A tyrosine on a helix, lying beside an accessible beta strand, marked the site where a nanobody was modelled against a DUF1499 domain-containing protein from Prochlorococcus.

Target sequence: MALDSSGNLSDCLIKTNCIRVEWSFSNLNESFDALVNIASSLPRVTKIESNQNYWHGVVRSFVFRFPDDLEILKIPSKKIIQVKSASRIGVGDLGVNQKRIKDLYSELQKSI

Starting nanobody: QVQLVETGGGLVQPGGSLRLSCTASGFLFEFNNMYWVRQAPGKGLEWLSEIRWHDDSTSYADSVKGRFTISRDNAKNTLYLQMNSLQPDDTAVYFCAKGRATDISGLEGINYWGQGTQVTVSS

The predicted pose of the binder on its target:
Amino acid sequence: MALDSSGNLSDCLIKTNCIRVEWSFSNLNESFDALVNIASSLPRVTKIESNQNYWHGVVRSFVFRFPDDLEILKIPSKKIIQVKSASRIGVGDLGVNQKRIKDLYSELQKSI
Amino acid sequence: QVQLVETGGGLVQPGGSLRLSCTASGFLFEFNNMYWVRQAPGKGLEWLSEIRWHDDSTSYADSVKGRFTISRDNAKNTLYLQMNSLQPDDTAVYFCAKGRATDISGLEGINYWGQGTQVTVSS
């Protein structure tokens, strides 16, 4: 779990291969559970850790199996969910992490 | 650091038009809902309009619907408000604001504000 001292997902170190967003929802628990279900169903994902407020998986690309960390954090006191998608290697990601975040949000909108 | 800088305010005659701009930096502009809010002299904040990040869908307060148009240019990190048919009641400080993706309407979604730009509608 890569939380900073304020209890947030840590900031992106390399902005060209990492994205971190915050989302607010009227039903936070339902939205978190749905998002975790969607993330767990991604192709080539391995779960690393999960609990009531946190989920972490590694998603690997189809051809070269490059690992991206995907983290989802529910912060009930702020009524937000933070989502971070970051490549473990390299300095670029060909837009993969941004696309993943857009796709996750779109799937979440369909399910809630 | 998040920065939102409004420009384009000024004095305009009743019935006139203005276009406000808001230049954003310090955050992923394309991944945030954007808002226009105003405050008339001696009044509270009035939410005016929202443009949502994921599909560019828009919403307007009844007081400005049909007269004001929100838009954004993600390549320039710029939010716009086209204001037509301006009346003295539209005199206010106009604020650009940003928020998270949210299904919560109104001011609750906003987490950062610009400094505002004055719009005065007067003969």

All structures and outcomes here were computed, and none was checked by experiment. Numbering runs sequentially along each chain, without an antibody scheme.

That tyrosine, Tyr105, initially met Trp53 and His54 of the binder's CDR2 and Ala101 of its CDR3. CDR3 also followed the target from Glu22 to Ser26, while CDR1 reached both strand and helix. Each round compared a variant with the current lead, at first the starting design.

Round 1 tried F31V, which was predicted to bind far worse. The binder's Phe31 had bridged Ile19 and Val21 on the target strand and Gln98, Ile101 and Lys102 on the helix. Valine was probably too short to span that surface, and the variant could not be placed reliably.

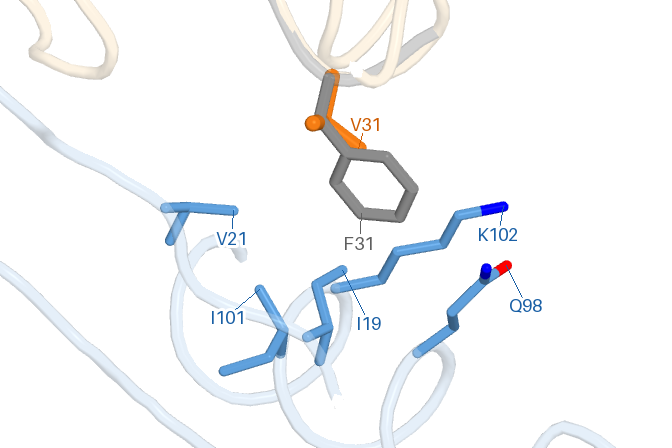
F31V laid onto the earlier pose near target Ile19, Val21 and Ile101, with the old side chain gray, the new one orange and target residues blue. In every panel, a dashed line is a polar contact in that particular model; the text follows the consensus of the predictions, so the two can differ.

With A101L in round 2, the modelled interface deteriorated sharply. Ala101 had nestled against target Trp23 and Tyr105 while hydrogen bonding to Ser24, backbone to backbone. No dependable pose emerged, but a bulkier side chain may have pushed those backbones apart.

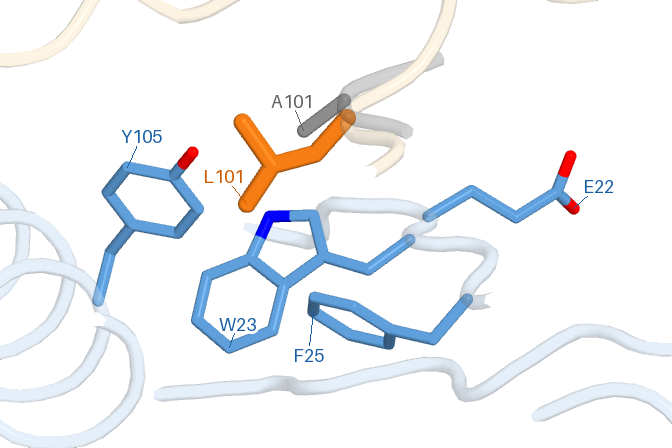
A101L beside target Trp23, Phe25 and Tyr105.

Round 3 combined E30F/T102F and was strongly disfavored by the calculation. The binder's Glu30 had formed a salt bridge with target Lys102, and its Thr102 a hydrogen bond to the Ser24 backbone. A phenylalanine side chain could supply neither, though the two replacements' effects could not be separated.

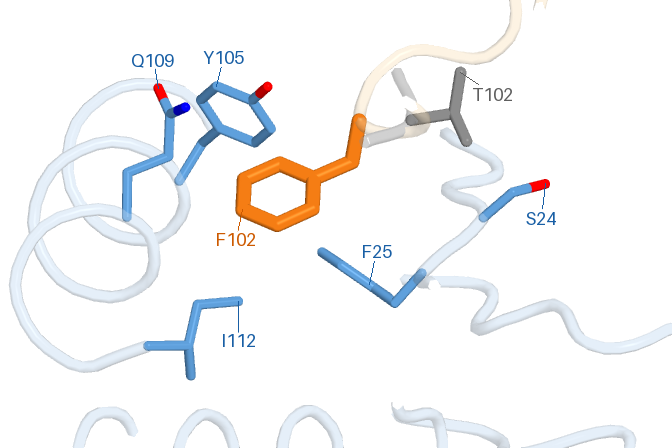
T102F among target Ser24, Phe25, Tyr105 and Gln109.

R100F, in round 4, was predicted to bind worse. The binder's Arg100 had paired its charge with target Glu22 and rested against Trp23 and Ile80. The variant's position was uncertain, but a wholly nonpolar ring may have suited this partly polar stretch poorly.

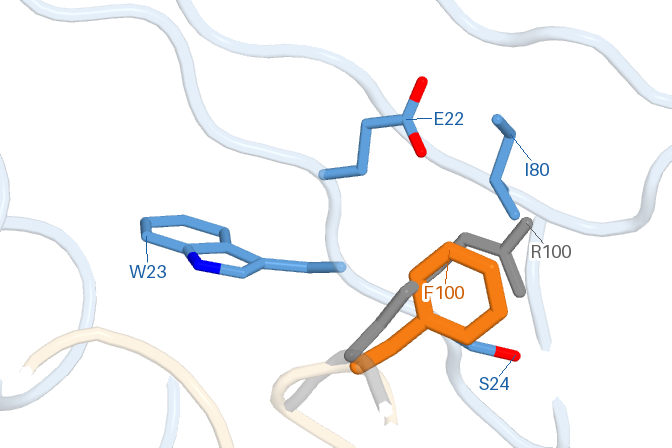
R100F near target Glu22, Trp23, Ser24 and Ile80.

Round 5 introduced E30P/I104N, and the modelled interface deteriorated greatly. Proline removed the charge facing target Lys102 and could have distorted CDR1, while asparagine put an amide where the binder's Ile104 had touched target Ser26. Either might have been responsible.

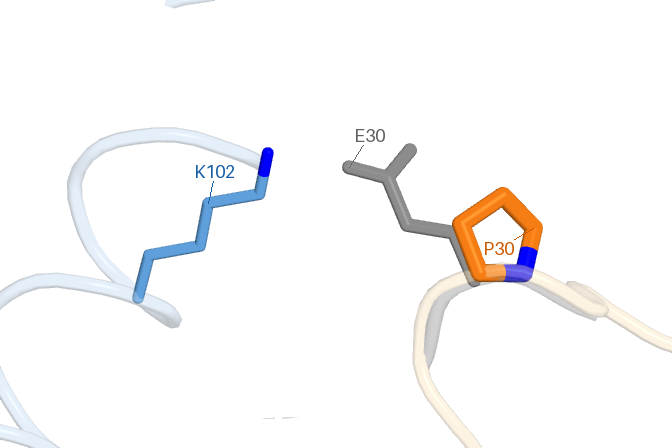
E30P superimposed on the earlier pose, with target Lys102.

F31Y/R100S followed in round 6 and was heavily disfavored by the calculation. Tyrosine added a hydroxyl to a ring that had sat among target Ile19, Val21 and Ile101, and serine gave up the salt bridge to Glu22. Burying a hydroxyl can be costly, but there was no trustworthy pose to support that explanation.

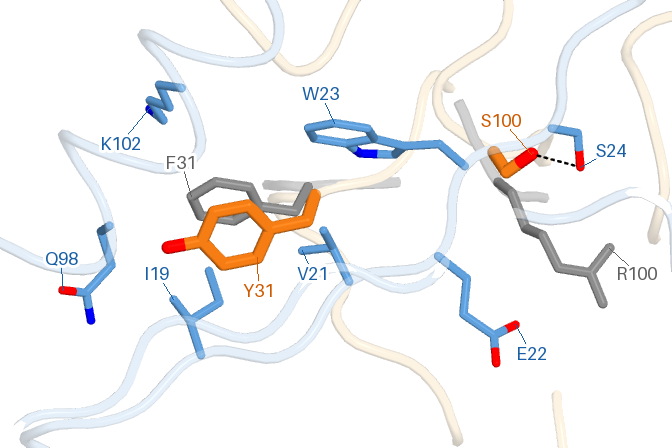
F31Y/R100S with target Ile19, Val21, Glu22 and Trp23.

Round 7 tried H54L/I104V, which was predicted to bind far better and became the current lead. Where His54 had touched target Tyr105, Leu54 lay against Lys102 and Ser106, and Val104 kept the contact with Ser26. The binder's Thr102 also gained hydrogen bonds to Ser24 and, through its backbone, Tyr105. The loops may have settled more snugly, though neither replacement could be credited alone.

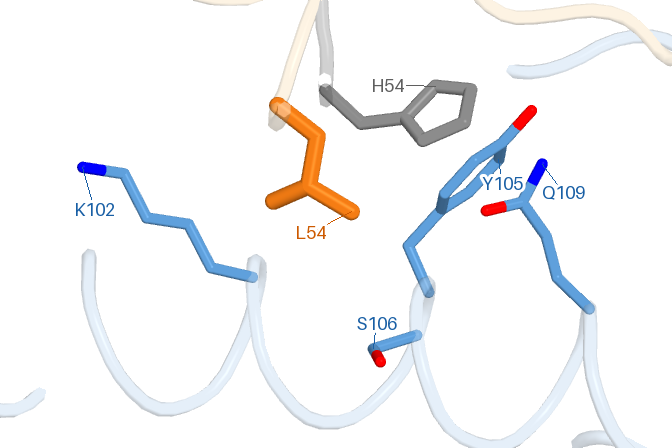
H54L beside target Lys102, Tyr105 and Ser106.

With R100N in round 8, the modelled interface improved, and the replacement was carried forward. Asn100 stayed against target Glu22 and Trp23 and hydrogen bonded to Ser24, while the binder's Thr102 lost its recently gained bond to that serine. The salt bridge and Ile80 contact disappeared, suggesting that a compact polar group served better here than a long, charged one.

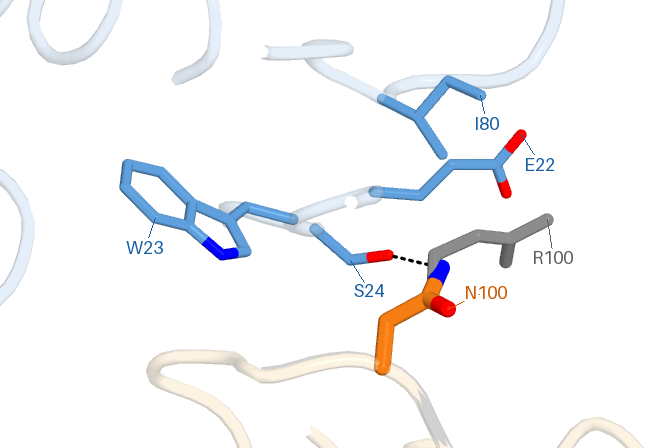
R100N near target Glu22, Trp23, Ser24 and Ile80.

Round 9 paired E30Y/T102L, and predicted binding was far worse, with no settled placement. Tyrosine could not reproduce the salt bridge to target Lys102, and leucine lacked the hydroxyl that threonine had offered the Ser24 backbone. As in round 3, lost polar contacts and added bulk were both plausible causes.

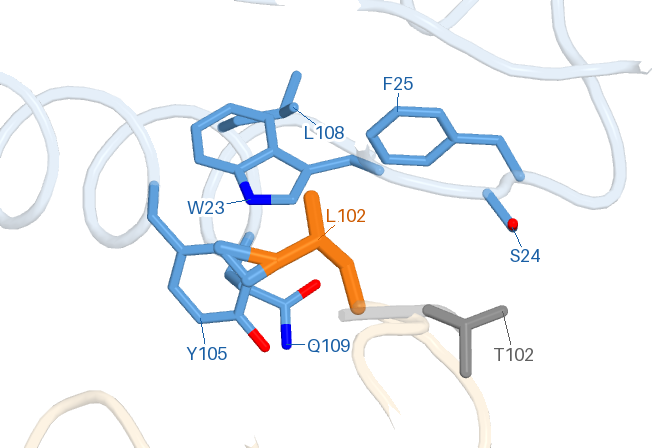
T102L among target Ser24, Phe25, Tyr105 and Leu108.

F31L/W53V, in round 10, was strongly disfavored by the calculation. It removed the binder's ring between strand and helix, along with the indole resting on target Lys102 and Tyr105. Both new side chains were hydrophobic, so size or flat shape probably mattered at one or both positions.

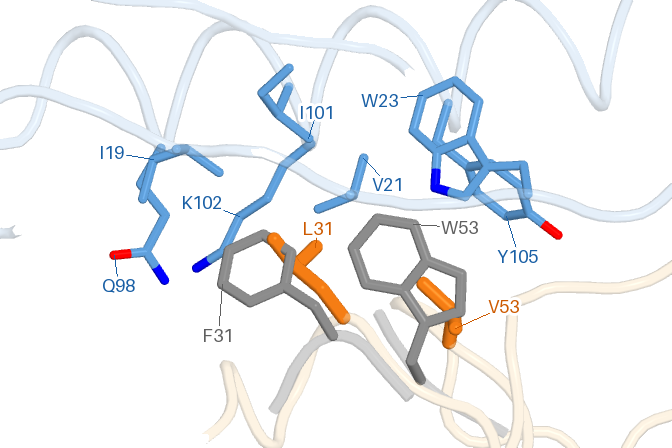
F31L/W53V with target Ile19, Val21, Lys102 and Tyr105.

Round 11 introduced A101G/T102G, which was predicted to bind better and joined the current lead. Side-chain contacts with target Trp23, Ser24 and Tyr105 were lost, but Gly101 now paired with the backbones of both Glu22 and Ser24, and Gly102 kept its backbone bond to Tyr105. Further along CDR3, Asp103 gained a backbone bond to Ser24, and Val104 settled against Ser24 and Phe25. The small, flexible glycines together may have let the loop lie closer to the strand.

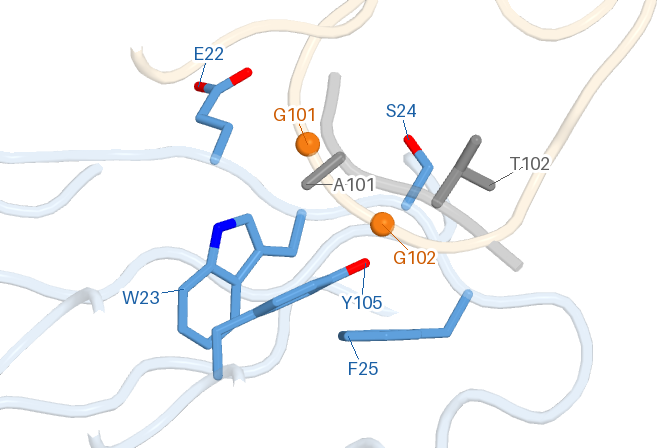
A101G/T102G alongside target Glu22, Trp23, Ser24 and Tyr105.

With G102L in round 12, the modelled interface deteriorated severely, leaving no credible pose. The binder's Gly102 had bonded to target Tyr105 through its backbone alone. This single replacement implicated position 102 directly, with leucine probably crowding the loop or restricting its shape.

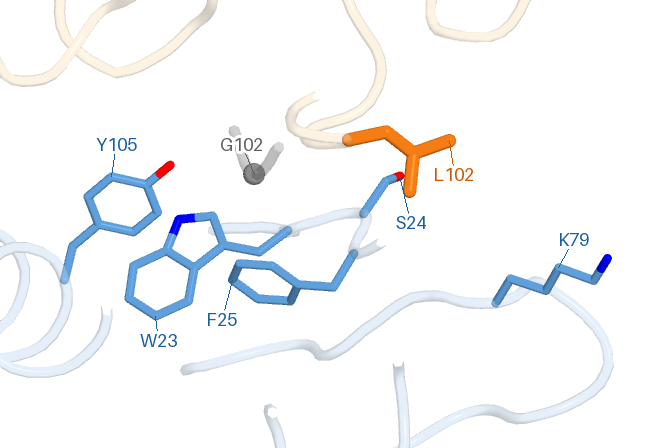
G102L overlaid on the earlier pose near target Trp23, Ser24, Phe25 and Tyr105.

Round 13 tried L28D/L54W, which was predicted to bind much worse. Asp28 still touched target Ile19, but set a charge against a hydrophobic side chain. Trp54 retained target Ser106 while exchanging Lys102 for Tyr105. The chemical mismatch, the larger ring or both could have accounted for the decline.

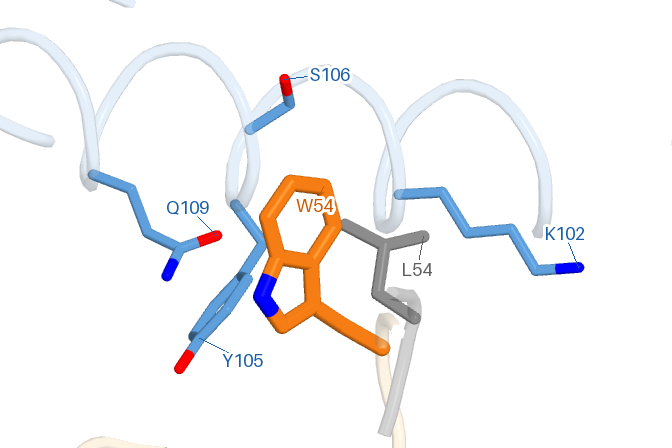
L54W beside target Lys102, Tyr105, Ser106 and Gln109.

D103F, in round 14, left predicted binding about the same and was not kept. Phe103 gave up aspartate's hydrogen bonds to target Ser26, held on to Ser24 and Phe25, and reached Tyr105, Leu108, Gln109 and Ile112. Among other shifts, the binder's Gly101 and Gly102 lost their bonds to Ser24 and Tyr105, respectively. New packing seemed to offset lost hydrogen bonding.

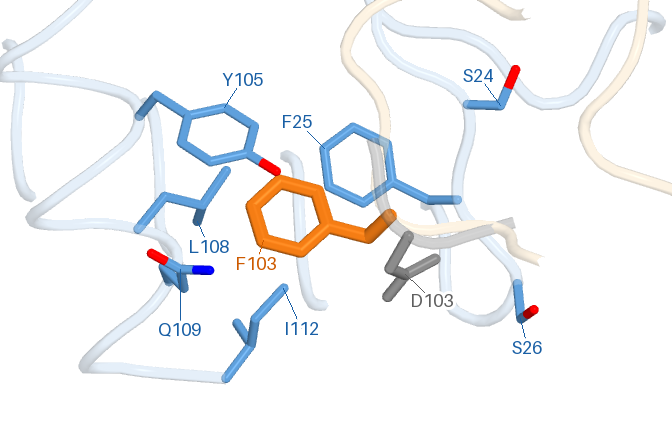
D103F among target Phe25, Ser26, Tyr105, Leu108 and Ile112.

Round 15 combined W53F/N100H, which the calculation neither favored nor disfavored, so the current lead stood. Phe53 preserved tryptophan's contacts with target Trp23, Lys102 and Tyr105. His100 hydrogen bonded to Glu22 instead of Ser24 and touched Trp23, Ser24 and Ile80. Together, another aromatic ring and another polar group apparently did equivalent work.

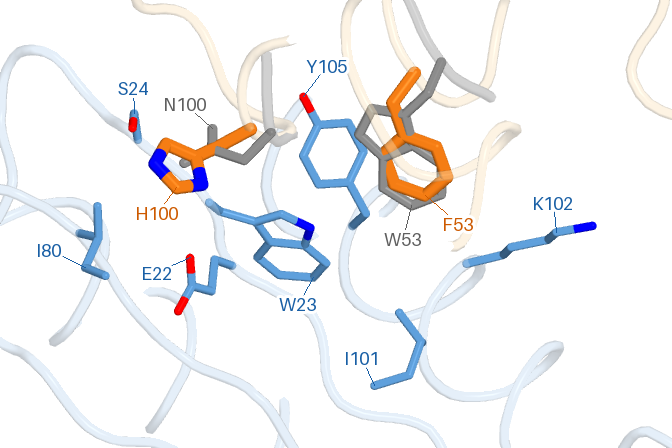
W53F/N100H with target Glu22, Trp23, Ser24, Lys102 and Tyr105.

W53I/N100T, in round 16, was predicted to bind far worse. Ile53 touched only target Tyr105, losing Trp23 and Lys102, whereas Thr100 still met Glu22 and hydrogen bonded to Ser24. The missing ring was therefore the likelier cause, although it was never tested alone.

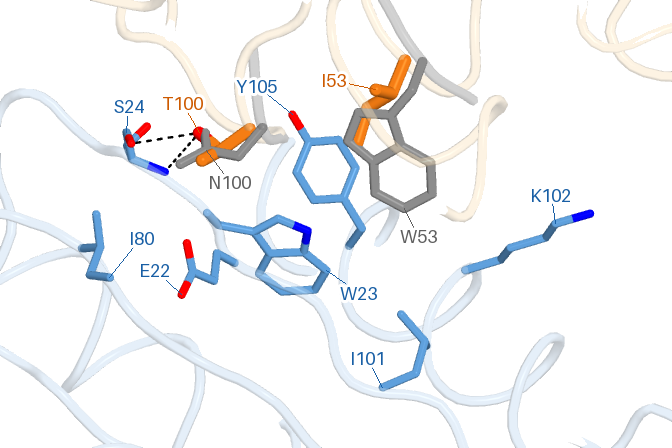
W53I/N100T with target Glu22, Trp23, Ser24, Lys102 and Tyr105.

The best design overall was the lead from round 11, carrying H54L/R100N/A101G/T102G/I104V. It had a confidently modelled interface and was predicted to bind far better than the start.

Final nanobody: QVQLVETGGGLVQPGGSLRLSCTASGFLFEFNNMYWVRQAPGKGLEWLSEIRWLDDSTSYADSVKGRFTISRDNAKNTLYLQMNSLQPDDTAVYFCAKGNGGDVSGLEGINYWGQGTQVTVSS

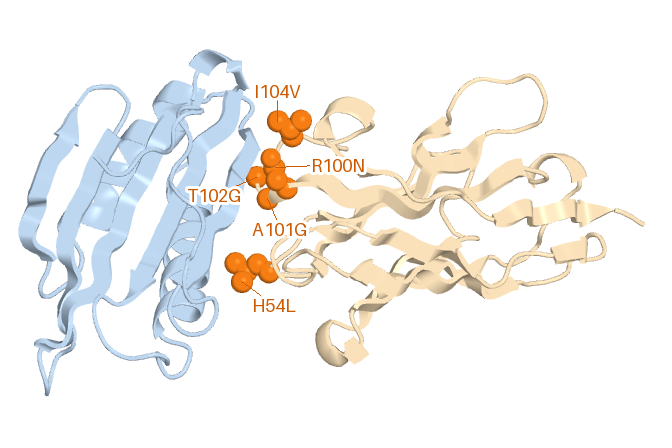
The whole final complex, with the target pale blue, the binder pale orange and side chains that differ from the start as orange spheres.

The predictions favored a binder that covered the target's helix with side chains and paired with its strand through the backbone. In CDR1, that meant Phe31 between strand and helix, hydrophobic Leu28 on target Ile19 and acidic Glu30 by Lys102. In CDR2, it meant an aromatic ring at 53 and leucine at 54. In CDR3, it meant a compact polar residue at 100, glycines at 101 and 102, and valine at 104, while 103 accepted aspartate or phenylalanine. Several of these preferences rested only on paired replacements. The clearest things to avoid, each disfavored on its own, were shrinking Phe31 to valine, putting phenylalanine at 100, and adding leucine's bulk at 101 or 102.